# Antibody substitutions against a Clp ATPase C-terminal domain-containing protein

The target is a Clp ATPase C-terminal domain-containing protein, possibly just one domain of it. The site spans helices, strands and loops, and mixes many acidic side chains with arginines and a few hydrophobic residues.

Target sequence: MDKVARAFRPEFLNRIDETIIFNPLGREELKEIANLMLNELEERLKQKDIVLDVSDDAVNVLCSEGYDPANGARPLKRAIERLIAEPLGEMILEGEIKQGDRVSVDADDKNLITFRNNGFVRKKCS

Starting antibody Fv: VH: EVQLVESGGVLVKPGGSLKLSCAASGFFFSRSAMSWVRQTPEKRLEWVATIFRPDDETYYTDDVKGRFTVSRDNARNNLFLQMSHLRSEDTGIYYCSRLNTPIGFGFWGRGTTLTVSS VL: DIQMTQSPTSLSVSVGETVTITCRISENVNDYVAWYQQKEGKSPQLLVYAADNLADGVPSRFSGSGSGTQYSLKINSLQSEDFGNYYCQHIYTPPGTFGGGTKVEIK

Backbone model:
């Protein structure tokens, strides 16, 4: 029990991309890793009262951008940072995304990542 | 390959209830917004309901609010439409579709036919 | 709700003619307009998205245009396989409404 617990310490989890470098990744495994990384980003934004909805089409683009069997998950982490986290940060700083917003992250059929702030929700609070 | 297969459409008497199903494959279902669209006998298309991720927020056209409930089972890649107090105006072909926000409905199922008649 | 007025309701045209279908919308939808084709007995199929982008696999004789509150679908040199129903739709805000449809029949 102690050996298993030590193998999964928080420090080990914080370096997941370094662990994955030692094992070649298939497409399905890369999608699961992308899901974990995106869940973490979604939770950080939720703490700022922003709902982030990253679609399957966007995940597929991220996995395609980050697929490199020789380098594990590092290219995927960079793709998420470059294509999602950095643009979102800019939009928040510029006031395009505010507290209470829902942001849909999708991809078009040209594999370009798209952002749509909460245009589908028309709340009518009396 | 994206595949969407609707089922459950039958003849139902007015006032009845019915649950439609859509089996989905070829994409990450739990990260997709899913919709029901119906086509009337007059060939008009009508957006019925959508369920979004991650909070499963739902939207309904006014005609079905309070009578229809959209839901999903992410473990089995199934989308559902629970319908009650059915009216003759609900007659039509019900399509399951995946919503992509910059594109719209790029993938449609084959449809399942609901007839509400006495 | 955003209202979509599609015209004409029907057309009867010959192969080789050019067809234009128009969709007028009650408010600005910021180019979030899609066009669909539905052949008899089939599900709708996407032709154009975001007002003027051709969906993958769609022949180049189809094109979309417009902005603001008015959008058009154009079919250059119509072919026999192009008959069917055509629909515009906005996806700007819920509910994403459809136009009433245009039936295109070949003479």

Binder residues are marked heavy or light, and numbering is sequential along each chain. All structures here are predicted, and the binding outcomes are computed from them, not measured. Each trial modifies the best design so far, called the baseline.

## Trial 1: heavy S32K

What happens when lysine replaces this CDR-H1 serine? The variant is predicted to bind much more weakly and is dropped. Serine only grazes target D56, and with lysine the complex cannot be placed reliably. A positive charge would seem to suit these acidic surroundings, so the long side chain may simply lack room.

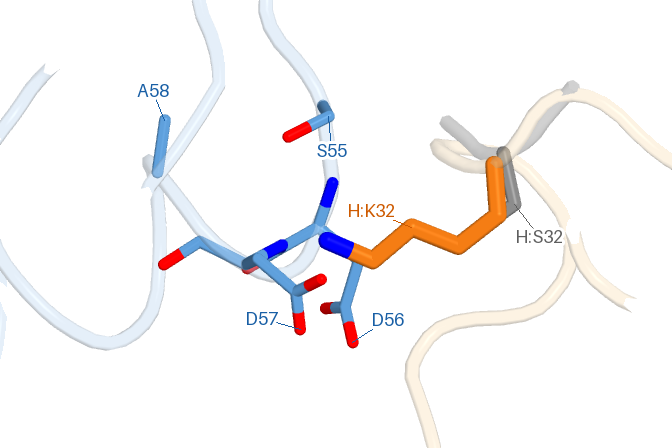
Heavy S32K is overlaid on the baseline pose near target S55, D56 and D57, with the old side chain gray, the new one orange and target residues blue. These views use one predicted model apiece and draw its polar contacts as dashes; the description keeps to bonds found in a majority of the models.

## Trial 2: heavy R53K

Can lysine stand in for this CDR-H2 arginine? Predicted binding is reduced, so the baseline stays. Arginine forms a salt bridge with target E42 and a backbone hydrogen bond to target R102. The variant has no dependable pose, but positive charge alone appears insufficient here.

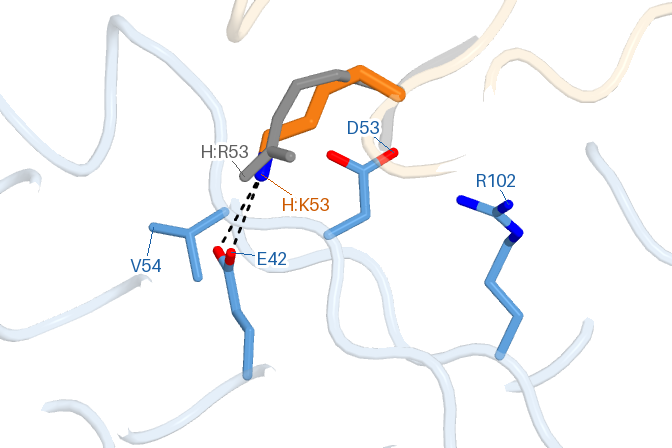
Heavy R53K is shown with target E42, D53 and R102.

## Trial 3: heavy R53F

How does an aromatic ring fare at the same position? It is predicted to strengthen binding and enters the baseline. Phenylalanine gives up the salt bridge to target E42, keeps the backbone bond to target R102, and lies against target D53, V54 and S55. Covering this stretch of strand and loop apparently outweighs the lost charge pair and some lost packing nearby.

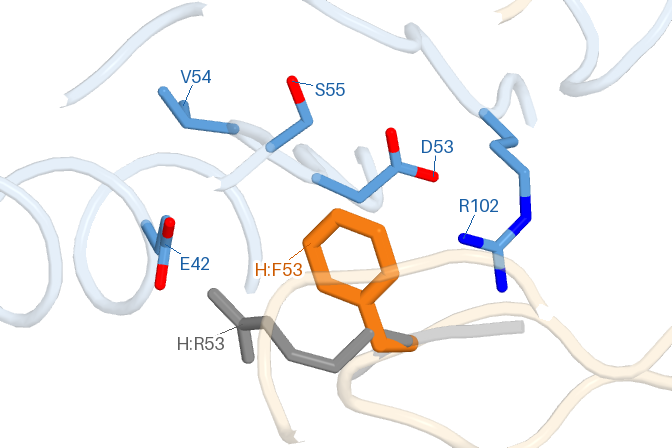
Heavy R53F is shown with target E42, D53, V54 and S55.

## Trial 4: light P94A

What does trimming this CDR-L3 proline do? Predicted binding is essentially unchanged, and proline stays. Its ring rests on target F120 and V121, which alanine hardly reaches. That packing may matter little, or new contacts, such as heavy Y59 against target R122, may compensate.

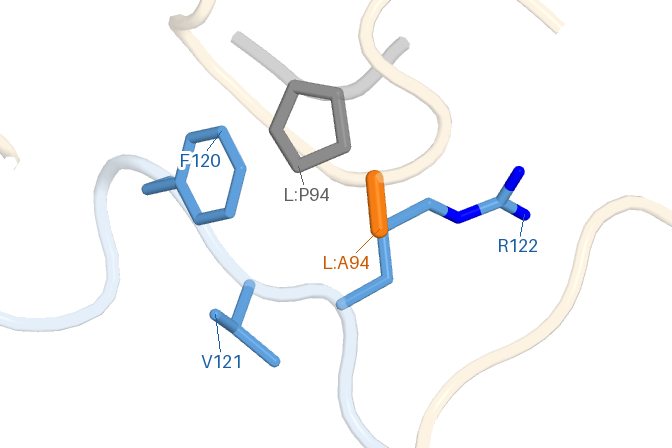
Light P94A appears beside target F120, V121 and R122.

## Trial 5: heavy P54M and light Y92D

What follows from methionine in CDR-H2 and aspartate in CDR-L3? The modelled interaction gets stronger, and both are kept. Proline touches target D53, while methionine also reaches target E42 and adds a backbone hydrogen bond to target D53. Light Y92 only brushes target R116, whereas aspartate makes a salt bridge and a backbone hydrogen bond with it. Either gain could offset the hydrogen bonds lost at heavy F53 and N100.

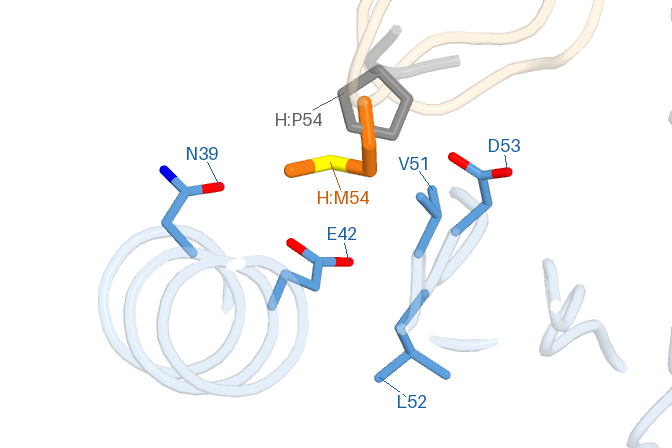
Heavy P54M appears among target E42, V51, L52 and D53.

## Trial 6: heavy F53V and heavy N100R

What if the CDR-H2 ring becomes valine while CDR-H3 gains an arginine? Predicted binding is sharply reduced, and neither is kept. In the baseline, heavy F53 covers target D53 through S55, and heavy N100 hydrogen-bonds to target D57 and the backbone of target A107. The variant's pose is uncertain. Valine may be too short, arginine too bulky, or both.

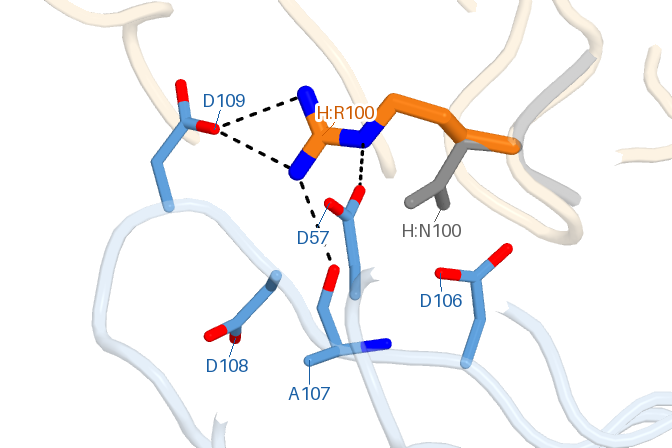
Heavy N100R is drawn with target D57, D106 and A107.

## Trial 7: heavy F53R and heavy T101V

How does restoring the CDR-H2 arginine combine with valine in CDR-H3? The pair is predicted to weaken binding greatly and is discarded. Arginine regains the salt bridge to target E42 but leaves target V54 and S55 uncovered. Valine resembles threonine in shape and keeps the backbone bond to target D106, but has no hydroxyl for the side-chain bond. Both losses plausibly contribute, alongside contacts lost elsewhere in CDR-H2.

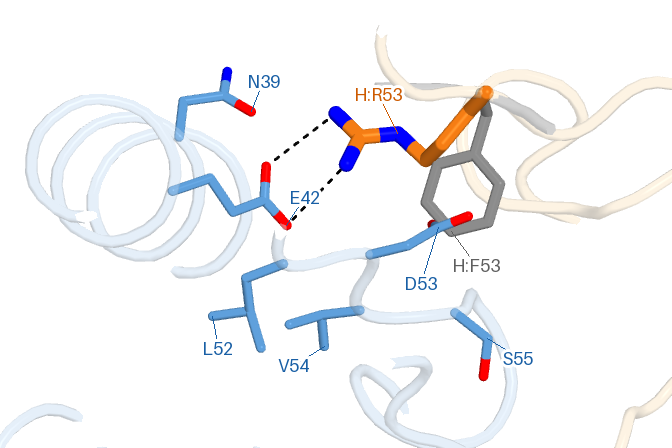
Heavy F53R is drawn with target E42, D53, V54 and S55.

## Trial 8: heavy F53R and light D92Y

What if these two positions revert to their starting residues? The modelled interaction gets much weaker, so the baseline stands. Arginine bonds to target N39 and E42 in place of the ring's packing. Tyrosine keeps the backbone bond to target R116 but loses the salt bridge. Heavy M54 is still present, so it does not sustain the earlier gains by itself.

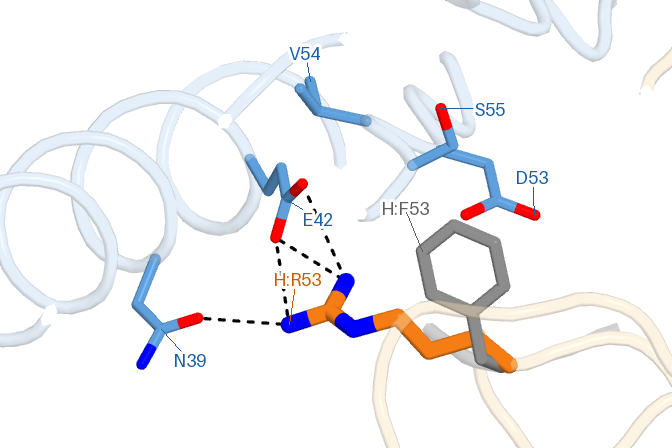
Heavy F53R is shown near target N39, E42 and D53.

## Trial 9: heavy R31T and light Y32F

What comes of shortening a CDR-H1 arginine and removing a CDR-L1 hydroxyl? The variant is predicted to bind far more weakly and is set aside. Heavy R31 pairs with target E42, hydrogen-bonds to target N35, N39 and the V54 backbone, and lies against target L38. Light Y32 leans on target R116. No reliable pose emerges. Threonine's short reach is the likelier cause, although the two substitutions are not separated.

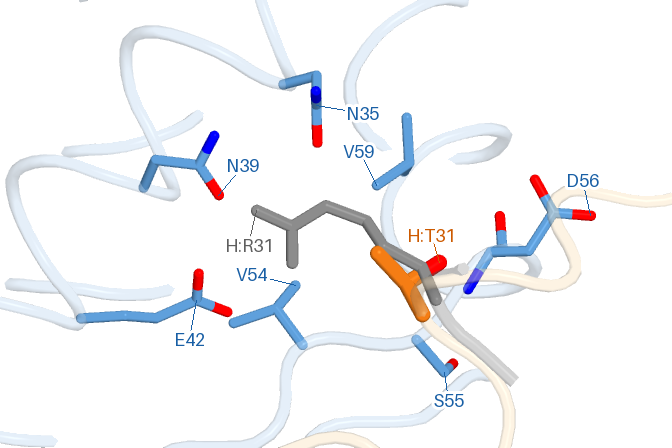
Heavy R31T is overlaid on the baseline pose near target N35, N39, E42 and V54.

## Trial 10: heavy T58I

Does a more hydrophobic residue matter at this CDR-H2 position? Predicted binding stays about the same, and threonine remains. Neither side chain makes lasting contact with the target, which fits the neutral result.

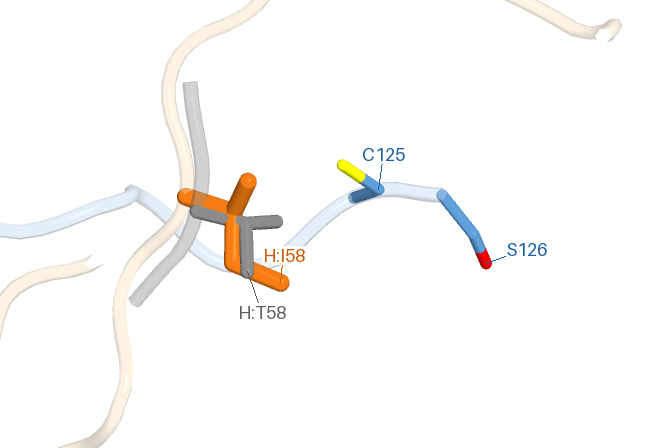
Heavy T58I is shown with target C125 and S126.

## Trial 11: heavy M54V

How does valine compare with the CDR-H2 methionine? The modelled interaction is about as strong, so methionine stays. Valine still touches target D53, trades target E42 for V51, and lacks the backbone hydrogen bond. Methionine's particular contacts therefore seem dispensable.

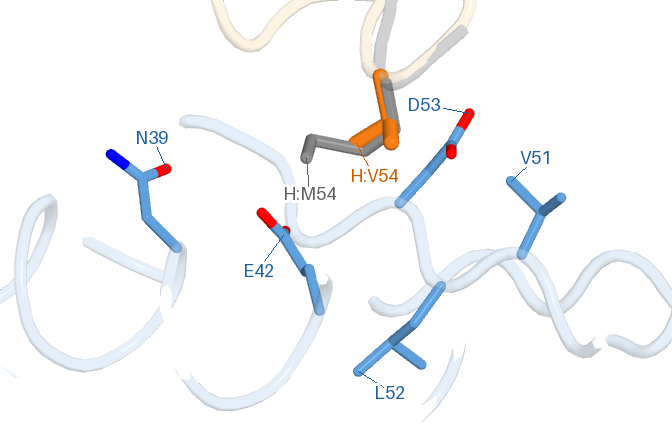
Heavy M54V appears with target E42, V51 and D53.

## Trial 12: heavy F53L

Can leucine take the place of the CDR-H2 phenylalanine? It is predicted to weaken binding and is not adopted. Leucine touches target D53 but misses target V54 and S55, and neighbouring heavy M54 also loses contacts. This single substitution suggests that the broad, flat ring offers something beyond hydrophobicity.

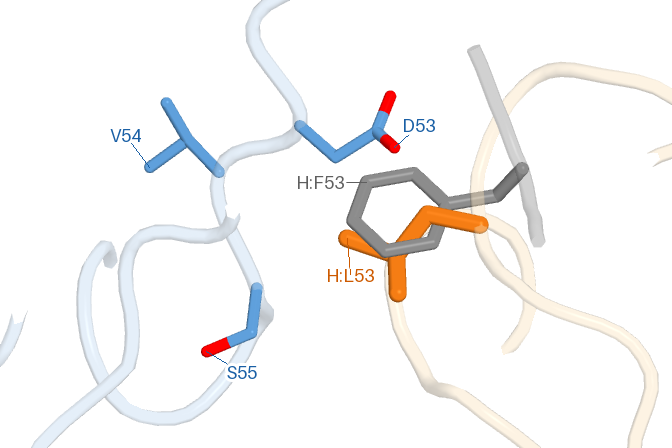
Heavy F53L appears beside target D53, V54 and S55.

## Trial 13: light Y49H and light I91M

What do a framework histidine and a CDR-L3 methionine bring? Predicted binding is roughly unchanged, and neither is carried forward. Histidine preserves tyrosine's hydrogen bond to target D109 but not its packing against target D108. Methionine loses isoleucine's backbone bond to target R116. The contacts do not explain why these losses cost so little.

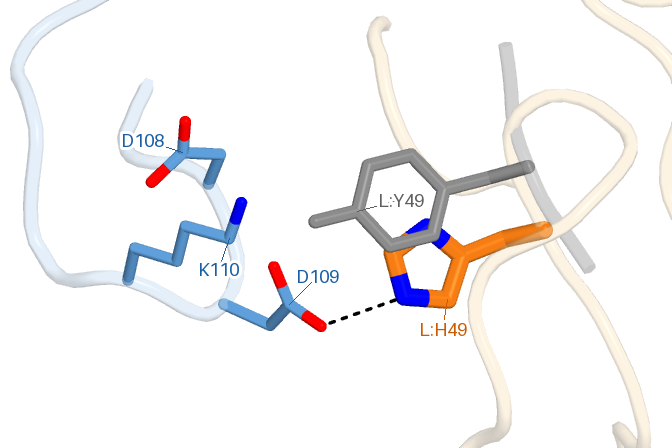
Light Y49H is drawn with target D108, D109 and K110.

## Trial 14: heavy N100V and light Y32F

What happens when CDR-H3 and CDR-L1 each lose a polar group? Predicted binding is greatly reduced, and the baseline holds. There is no trustworthy pose, but valine's side chain cannot reproduce asparagine's hydrogen bonds to target D57 and A107. Light Y32F, beside target R116, also occurs in trial 9, so it could contribute to both declines.

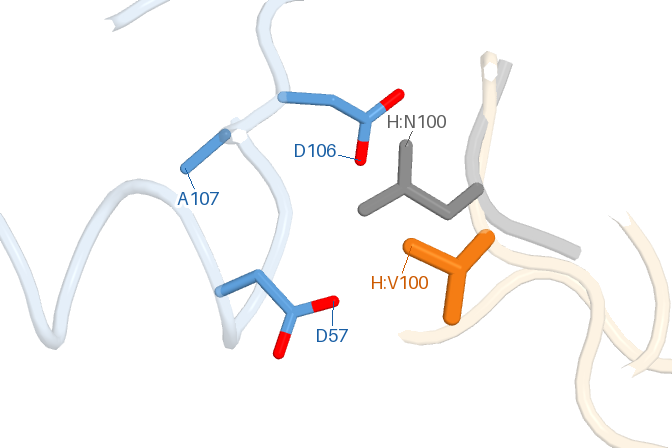
Heavy N100V is shown with target D57, D106 and A107.

## Trial 15: heavy D56P and heavy P102T

What if CDR-H2 gains a proline while CDR-H3 gives one up? The variant is predicted to bind more tightly and becomes the baseline. Heavy P102 rests against target D106 and T114, whereas threonine both touches and hydrogen-bonds to target T114. Heavy D56 has no stable contact, and proline only skims target R102.

Proline may instead reshape its loop: heavy F52 and M54 gain contacts, while heavy D55 loses its salt bridge to target R102. Either substitution, or both, could account for the improvement.

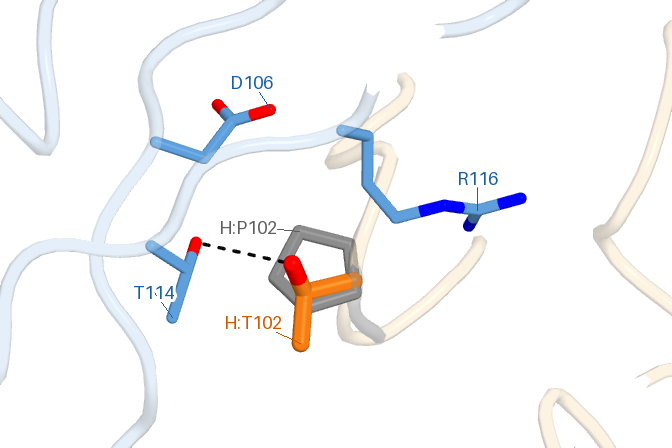
Heavy P102T is shown with target D106, T114 and R116.

## The resulting design

The best design carries heavy R53F, P54M, D56P and P102T with light Y92D. It is predicted to bind much more tightly than the starting antibody.

Final sequence: VH: EVQLVESGGVLVKPGGSLKLSCAASGFFFSRSAMSWVRQTPEKRLEWVATIFFMDPETYYTDDVKGRFTVSRDNARNNLFLQMSHLRSEDTGIYYCSRLNTTIGFGFWGRGTTLTVSS VL: DIQMTQSPTSLSVSVGETVTITCRISENVNDYVAWYQQKEGKSPQLLVYAADNLADGVPSRFSGSGSGTQYSLKINSLQSEDFGNYYCQHIDTPPGTFGGGTKVEIK

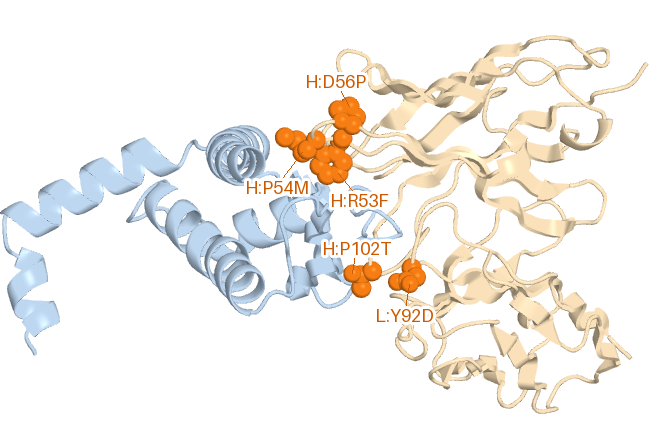
The whole final complex shows the target in pale blue and the binder in pale orange, with side chains that differ from the start as orange spheres.

## What this target wants from a binder

The predictions favor phenylalanine at heavy 53, spread across target D53, V54 and S55. This is the clearest preference, since arginine, lysine and leucine all fare less well.

They also favor keeping the polar network: heavy R31 reaching target N35, N39 and E42, heavy N100 bonding to target D57 and A107, and the hydroxyl of heavy T101 meeting target D106. An acid at light 92 facing target R116, threonine at heavy 102 and proline at heavy 56 accompany predicted gains. All of this evidence comes from paired substitutions. Heavy F28 packing against the target helix and heavy R98 pairing with target D56 and D57 appear in both the starting and final models, but are untested.

The models tolerate the changes tried at heavy 58 and light 49, 91 and 94, as well as valine for methionine at heavy 54. They argue against lysine at heavy 32 and urge caution in replacing heavy R31, N100 or T101, or light Y32. Although the site is acidic, no trial that adds positive charge improves predicted binding, which suggests that shape and hydrogen-bond geometry should come first.